HigB is a bacterial mRNA interferase, a toxin that cleaves messenger RNA. The site addressed here was a patch of its β-strands, together with neighbouring loops and helices, and the binder was a helical miniprotein of 92 residues.

Target sequence: MHVISKKALQMFWVKHPQAKAPLEAWYRVVSLTGFEHFAAIKQTFNAADYVPPFTVFDVGGNNFRVIAVIHYNRQKLYIRHVFTHADYDRWSQTNRSKKP

Starting binder: QSREELRREYEVLLEVVEEIIADAIADVEDRDEIRRLRRIKRRLKRLLRRVRNEEFRKPLIDEADEALETAESLIEAAELEAEARERRRAAQ

The two are predicted to dock like this:
Amino acid sequence: MHVISKKALQMFWVKHPQAKAPLEAWYRVVSLTGFEHFAAIKQTFNAADYVPPFTVFDVGGNNFRVIAVIHYNRQKLYIRHVFTHADYDRWSQTNRSKKP
Amino acid sequence: QSREELRREYEVLLEVVEEIIADAIADVEDRDEIRRLRRIKRRLKRLLRRVRNEEFRKPLIDEADEALETAESLIEAAELEAEARERRRAAQ
Repeated sequence: MHVISKKALQMFWVKHPQAKAPLEAWYRVVSLTGFEHFAAIKQTFNAADYVPPFTVFDVGGNNFRVIAVIHYNRQKLYIRHVFTHADYDRWSQTNRSKKP
Repeated sequence: QSREELRREYEVLLEVVEEIIADAIADVEDRDEIRRLRRIKRRLKRLLRRVRNEEFRKPLIDEADEALETAESLIEAAELEAEARERRRAAQ
């Protein structure tokens, strides 16, 4: 799956050096795998969650989150945010009222 | 029904990619690259309005796909250039 873009990860781990190894591992798995739907994501990333319209990845145990939008038909993954756990909680609280 | 689902998917894609482009503009220093990113950002914004307000048929879908491919190419070009610079440093 094409990840757009690795720069989003690099910008984050420059500020959070402990994130580099787990984010690089995540990037490698996603780049080498063709996921056809969210259930396939869940098989590889058991802690992944679908918070419409986003797919949320748990990276580096509970330490980091990657927020993505996935276009399965084109095999594209767009990184919208990379958060620490604390920043994700703050962002998530703001977005919880948007549930249908 | 399925047309409406497809419209919603394109609205999300166009909106998210526009936001990614906006963030990329803030971090890019090259003036020509910023100009190209701003141009595609404006096109994505206009396409989003058209997707919301027009009949969602193949010509509009094709325009959206073309704009998404252009945006991806500009983002990927910046990443490839960074990787090429790292390779040249490692080879010295």

The binder's first helix lay across the target's Pro53, Val69, His71, Tyr78 and Arg80, while its third helix met the target's Ile4, Arg74, Lys76 and Tyr78. All structures and effects described here came from a structure prediction model, and real binding may differ. Each round made substitutions in the incumbent, the best binder so far, and was judged against it.

In the first round, Ile20Lys was predicted to be severely damaging. Isoleucine had packed against the target's Tyr78, whereas lysine reached target Ile4 and hydrogen-bonded to the backbone of target Ile79. Binder Glu19 and Ile75 also lost packing contacts. The new hydrogen bond was apparently poor compensation for the nonpolar contacts given up.

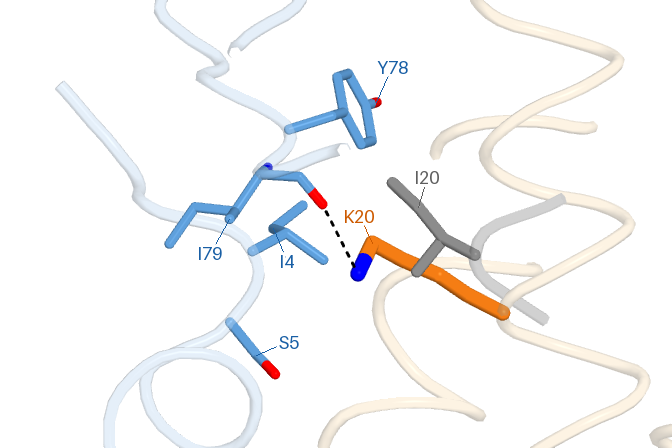
Ile20Lys near target Ile4, Ser5, Tyr78 and Ile79, with the old side chain gray, the new one orange and target residues blue. These views use one predicted model apiece and draw its polar contacts as dashes; the discussion ignores those that don't recur across predictions.

Glu19Gln left predicted binding essentially unchanged. The neutral amide gave up a salt bridge to the target's Arg80 and only grazed that residue, suggesting that this ion pair contributed little. The incumbent stayed.

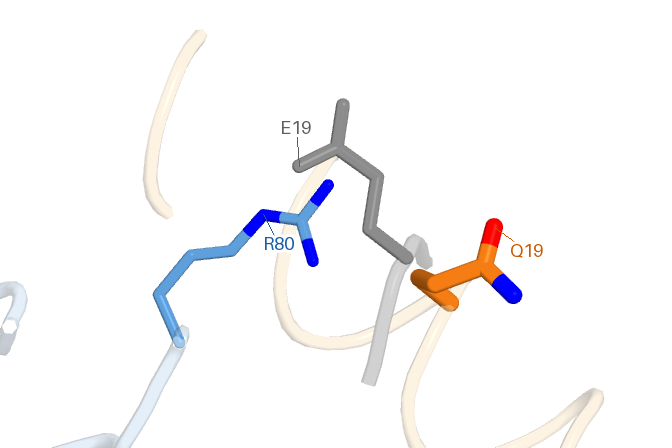
Glu19Gln beside target Arg80.

With Glu72Asp, predicted binding was greatly improved, and this design became the incumbent. Aspartate kept the salt bridges to the target's Arg74 and Lys76, the hydrogen bond to its Tyr78 and the packing on its Ile4. It also packed against Tyr78, while binder Glu69 gained a salt bridge to Lys76. Shortening the side chain by one methylene probably seated the same charge more snugly.

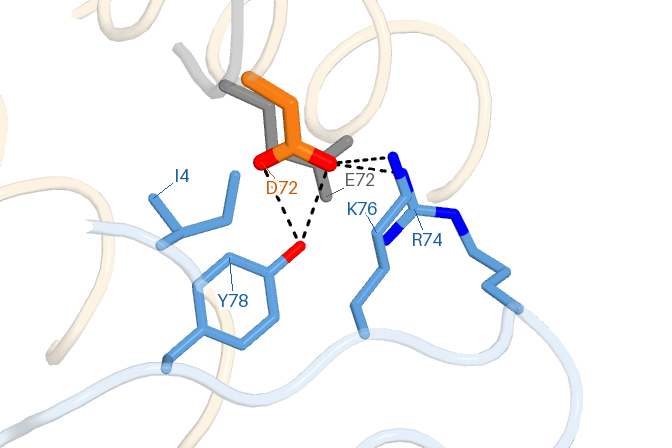
Glu72Asp among target Ile4, Arg74, Lys76 and Tyr78.

Glu69Lys sharply reduced predicted binding. The glutamate had paired with both Arg74 and Lys76 of the target, and the lysine hardly met Arg74. Reversing the charge removed two salt bridges and presumably added repulsion from this basic patch.

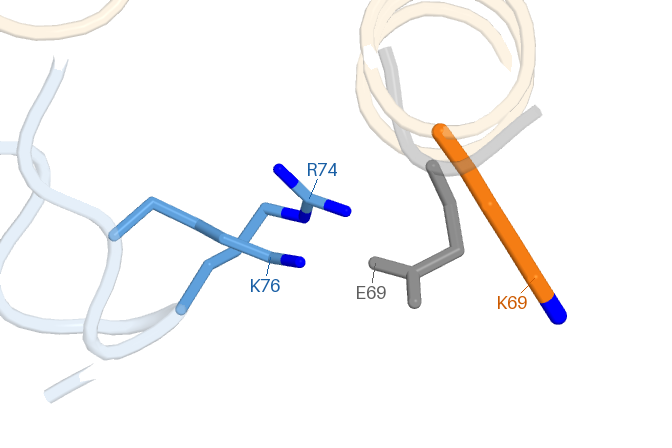
Glu69Lys facing target Arg74 and Lys76.

Asp72Tyr was predicted to be highly damaging. The ring packed against the target's His2, Ile4 and Lys76, and the residue hydrogen-bonded to His2, but aspartate's salt bridges and its bond to target Tyr78 disappeared. Binder Asp65 replaced Glu69 as a partner of target Arg74. Extra bulk seemed no substitute for a well-placed carboxylate.

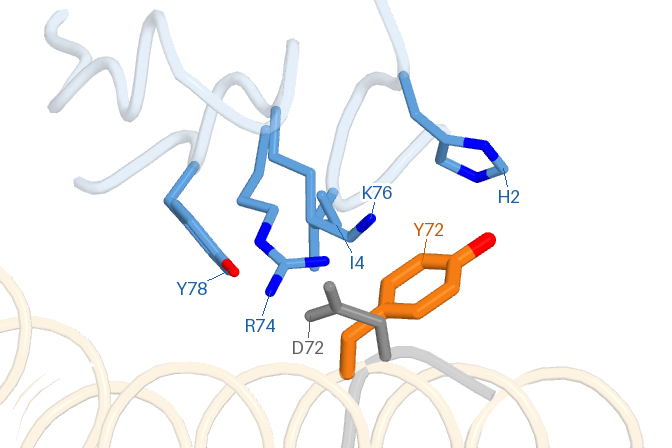
Asp72Tyr with target His2, Ile4, Arg74, Lys76 and Tyr78.

Predicted binding was also much reduced by Asp72Met/Glu76Ala. The binder could not be placed reliably, so no new contacts could be read. Because Glu76 had only brushed the target's His2, removal of the Asp72 charge was the likelier cause, though the pair did not isolate it.

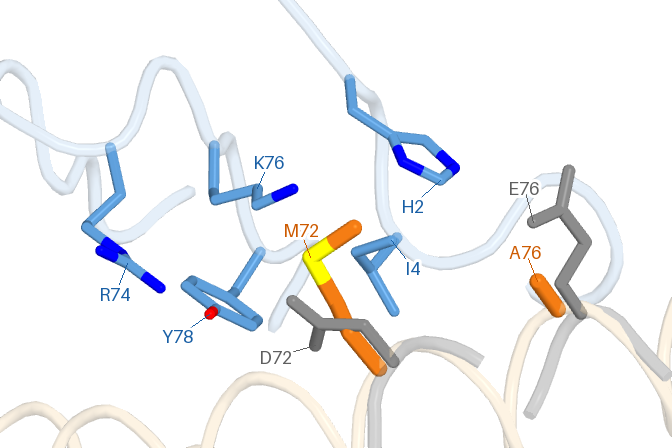
Asp72Met/Glu76Ala with target His2, Ile4, Arg74, Lys76 and Tyr78.

Tyr10His/Glu19Tyr was predicted to be tolerated, without displacing the incumbent. At position 10, histidine lost the hydrogen bond and most of the packing that tyrosine had made with the target's His71. At 19, a ring against target Arg80 replaced the salt bridge, and binder Val16 gained contact with target Tyr78. Either both substitutions mattered little or their effects cancelled.

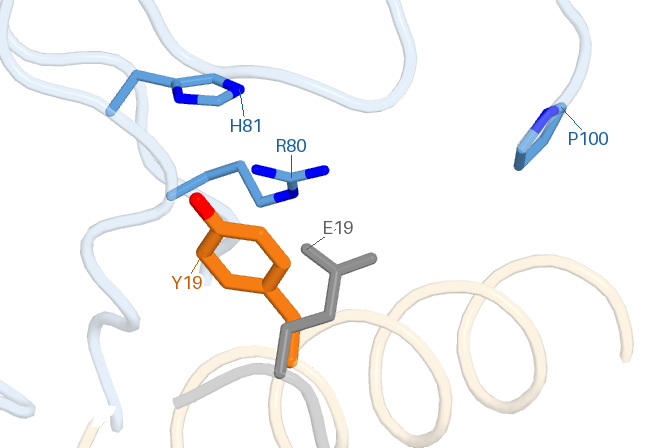
Glu19Tyr near target Arg80, His81 and Pro100.

Val16Ala/Glu79Asn was predicted to be advantageous, and both substitutions were carried forward. Alanine still touched the target's Val69 and Arg80, as valine had. Asparagine kept the hydrogen bond to target Ser5 and the contact with target Lys7, but no longer packed on Ser5. The smaller side chains may have let the helices settle better, although the contacts did not explain the gain or show which substitution supplied it.

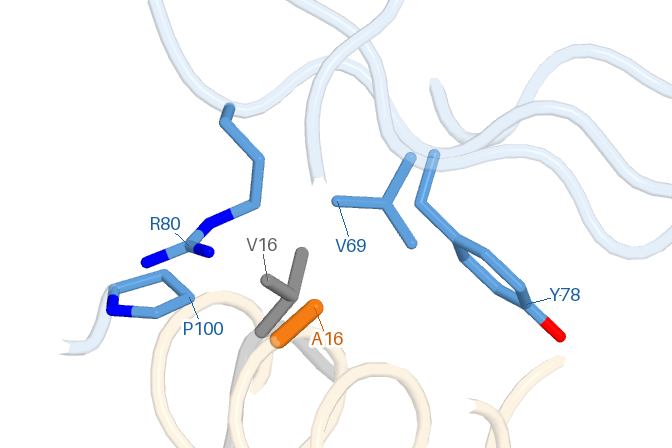
Val16Ala near target Val69, Tyr78, Arg80 and Pro100.

Under Ala16Leu/Asp27Glu, predicted binding was reduced. Leucine added the target's Tyr78 to the contacts of position 16, and binder Glu76 gained contact with target His2. Glutamate at 27 preserved the salt bridge to target Lys7, so crowding at 16 was the more plausible explanation.

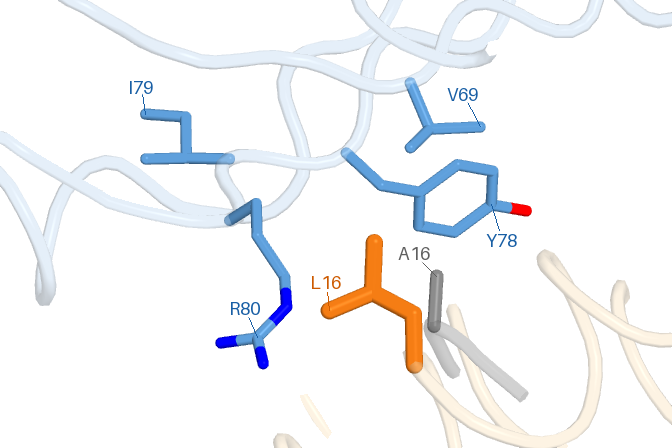
Ala16Leu near target Val69, Tyr78, Ile79 and Arg80.

Glu69Asp/Glu76Met was predicted to be damaging. The shorter acid still paired with the target's Arg74 and Lys76, and position 76 remained marginal to the interface. However, binder Asp72 lost its salt bridge to Arg74, while binder Asp65 gained one. This rearrangement may have been costly, but it could not be assigned to either substitution.

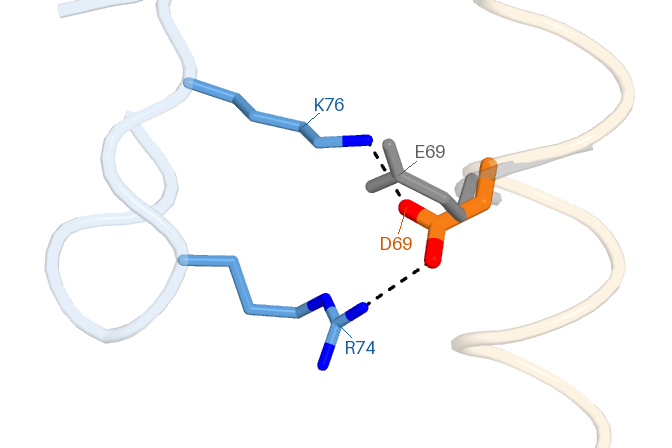
Glu69Asp facing target Arg74 and Lys76.

Leu13Ser/Asp65Asn made no appreciable difference to predicted binding and was not kept. Leucine had packed against the target's Val69, His71 and Tyr78, whereas serine touched only His71, forming a hydrogen bond. Asparagine at 65 largely withdrew from target Arg74. Binder Tyr10, Ala16 and Glu19 lost interactions, but binder Leu6 reached target Asn73, and Glu9 engaged target His71 and the backbone of target Tyr72. These gains may have offset the losses.

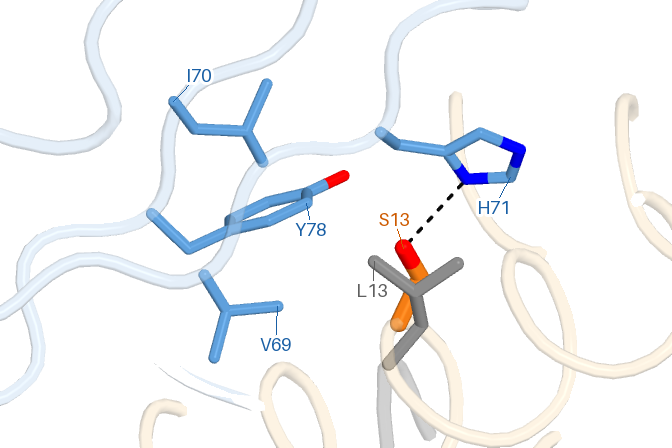
Leu13Ser near target Val69, Ile70, His71 and Tyr78.

Leu13Met reduced predicted binding. Methionine kept the target's His71 and Tyr78 as neighbours but lost its Val69. Binder Tyr10 lost its hydrogen bond, and Asp65 and Asp72 each lost a packing contact, although Leu68 gained one with target Arg74. Since the serine variant had also given up Val69, the penalty may instead have reflected these wider shifts, with no new hydrogen bonds to compensate.

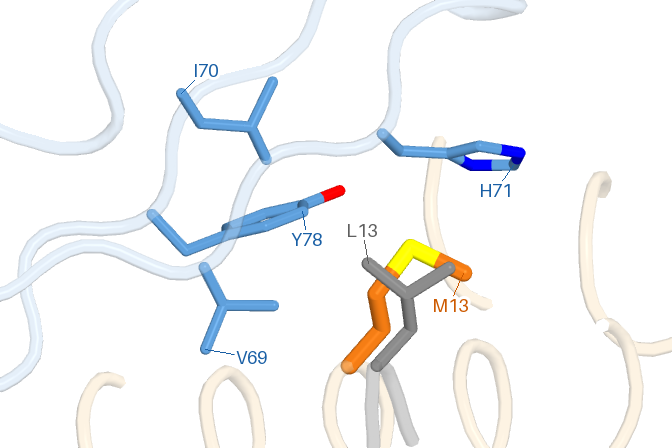
Leu13Met near target Val69, Ile70, His71 and Tyr78.

Glu9Tyr/Glu15Phe was predicted to be tolerated, and the incumbent stood. Glu9 had scarcely reached the target, while tyrosine packed against its Pro53, Val69 and Ile70 and hydrogen-bonded to the Ile70 backbone. Position 15 made no stable contact before or after, and binder Ala16 lost touch with Val69. Additional contacts thus brought no net benefit.

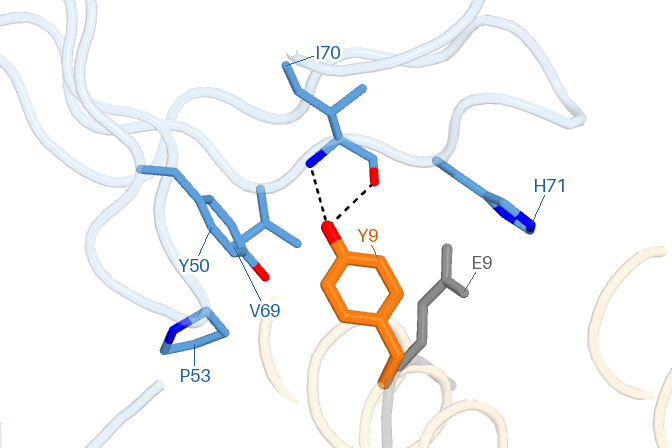
Glu9Tyr near target Tyr50, Pro53, Val69, Ile70 and His71.

With Val12Ile/Ala16Met, predicted binding was strongly reduced. Isoleucine met the target's Pro53 and Val69 just as valine had, and methionine added target Tyr78 to alanine's contacts. Enlarging two residues one helical turn apart may have overfilled the space against the strands, though their separate shares were unknown.

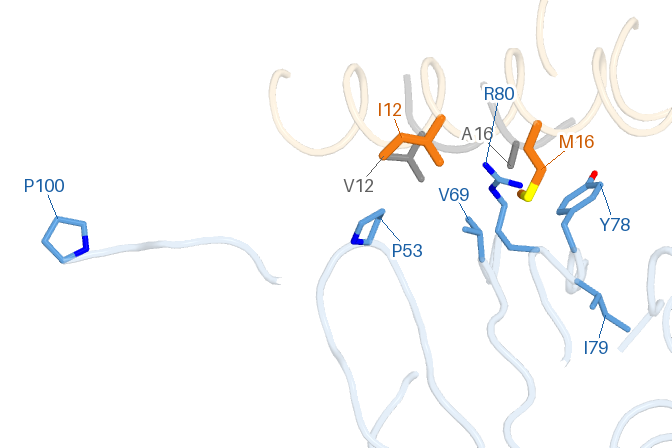
Val12Ile/Ala16Met with target Pro53, Val69, Tyr78, Ile79, Arg80 and Pro100.

Predicted binding was about the same after Asp27Val, which was not adopted. Valine lost both the packing and the salt bridge with the target's Lys7, but binder Glu86 paired with that lysine instead. The availability of another acid probably made Asp27 dispensable.

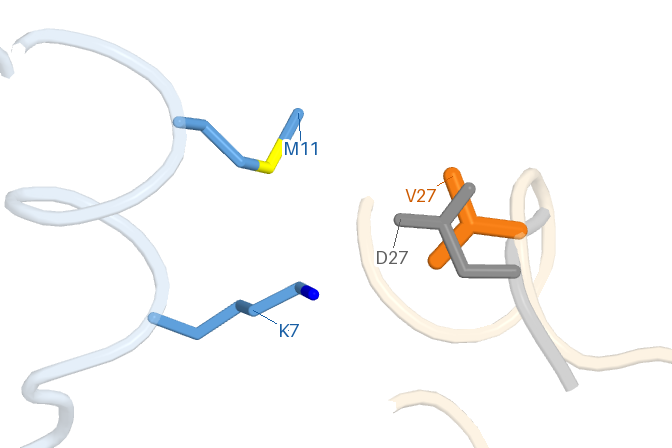
Asp27Val near target Lys7 and Met11.

Ile75Lys was predicted to be very damaging. Isoleucine had rested on the target's Ile4, whereas lysine only skimmed Ile4 and Ser5, and binder Tyr10 lost its hydrogen bond to target His71. As at position 20, a flexible, charged side chain appeared to be a poor replacement for hydrophobic packing.

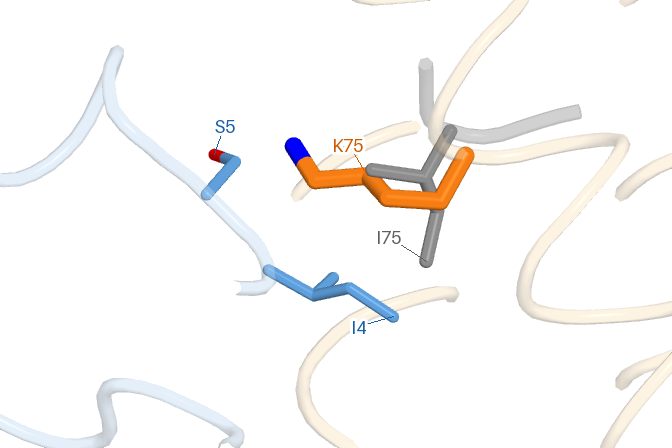
Ile75Lys beside target Ile4 and Ser5.

Ala16Leu on its own reduced predicted binding. Leucine again touched the target's Tyr78 as well as Val69 and Arg80. This showed that the substitution was unfavorable without Asp27Glu, and supported the inference that position 16 had little room to spare.

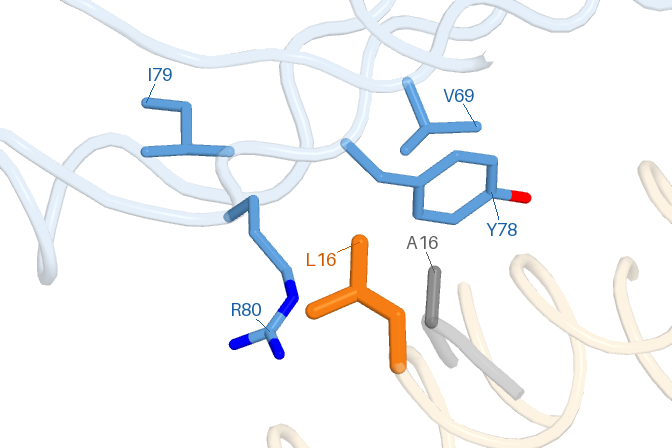
Ala16Leu with target Val69, Tyr78, Ile79 and Arg80.

Glu9Leu/Glu15Tyr was predicted to be tolerated but no better than the incumbent. Leucine, like glutamate, only grazed the target's Ile70 and His71. Tyrosine gave position 15 a contact with target Pro100, while binder Ala16 lost target Val69. Both substituted positions seemed peripheral.

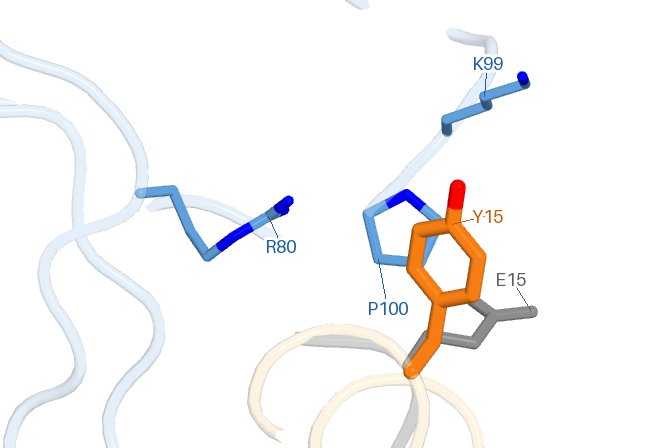
Glu15Tyr near target Arg80, Lys99 and Pro100.

The best design overall therefore carried Val16Ala/Glu72Asp/Glu79Asn. Its interface was modelled with confidence, and its predicted binding was greatly improved over the start.

Final binder: QSREELRREYEVLLEAVEEIIADAIADVEDRDEIRRLRRIKRRLKRLLRRVRNEEFRKPLIDEADEALETADSLIEAANLEAEARERRRAAQ

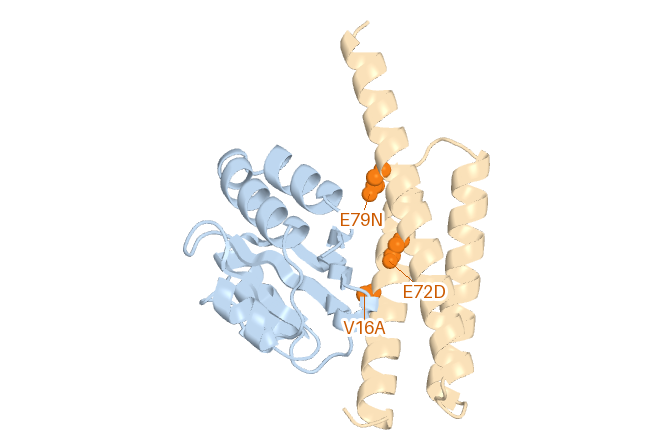
The final complex, with the target pale blue, the binder pale orange and side chains differing from the start as orange spheres.

For this target, the predictions favored an acidic pair facing its Arg74 and Lys76: aspartate at binder position 72, which also hydrogen-bonded to target Tyr78, and glutamate at 69. They favored hydrophobic side chains at 20 and 75, where isoleucines covered target Tyr78 and Ile4. Alanine at 16 and asparagine at 79 were preferred as a pair, alongside the original Val12 and Leu13, although serine at 13 was tolerated together with Asp65Asn. Binder positions 9, 10, 15, 19 and 27 accepted changes without predicted gain. The choices to avoid were lysine at 20, 69 or 75, loss of the acid at 72, methionine at 13 and bulky side chains at 16.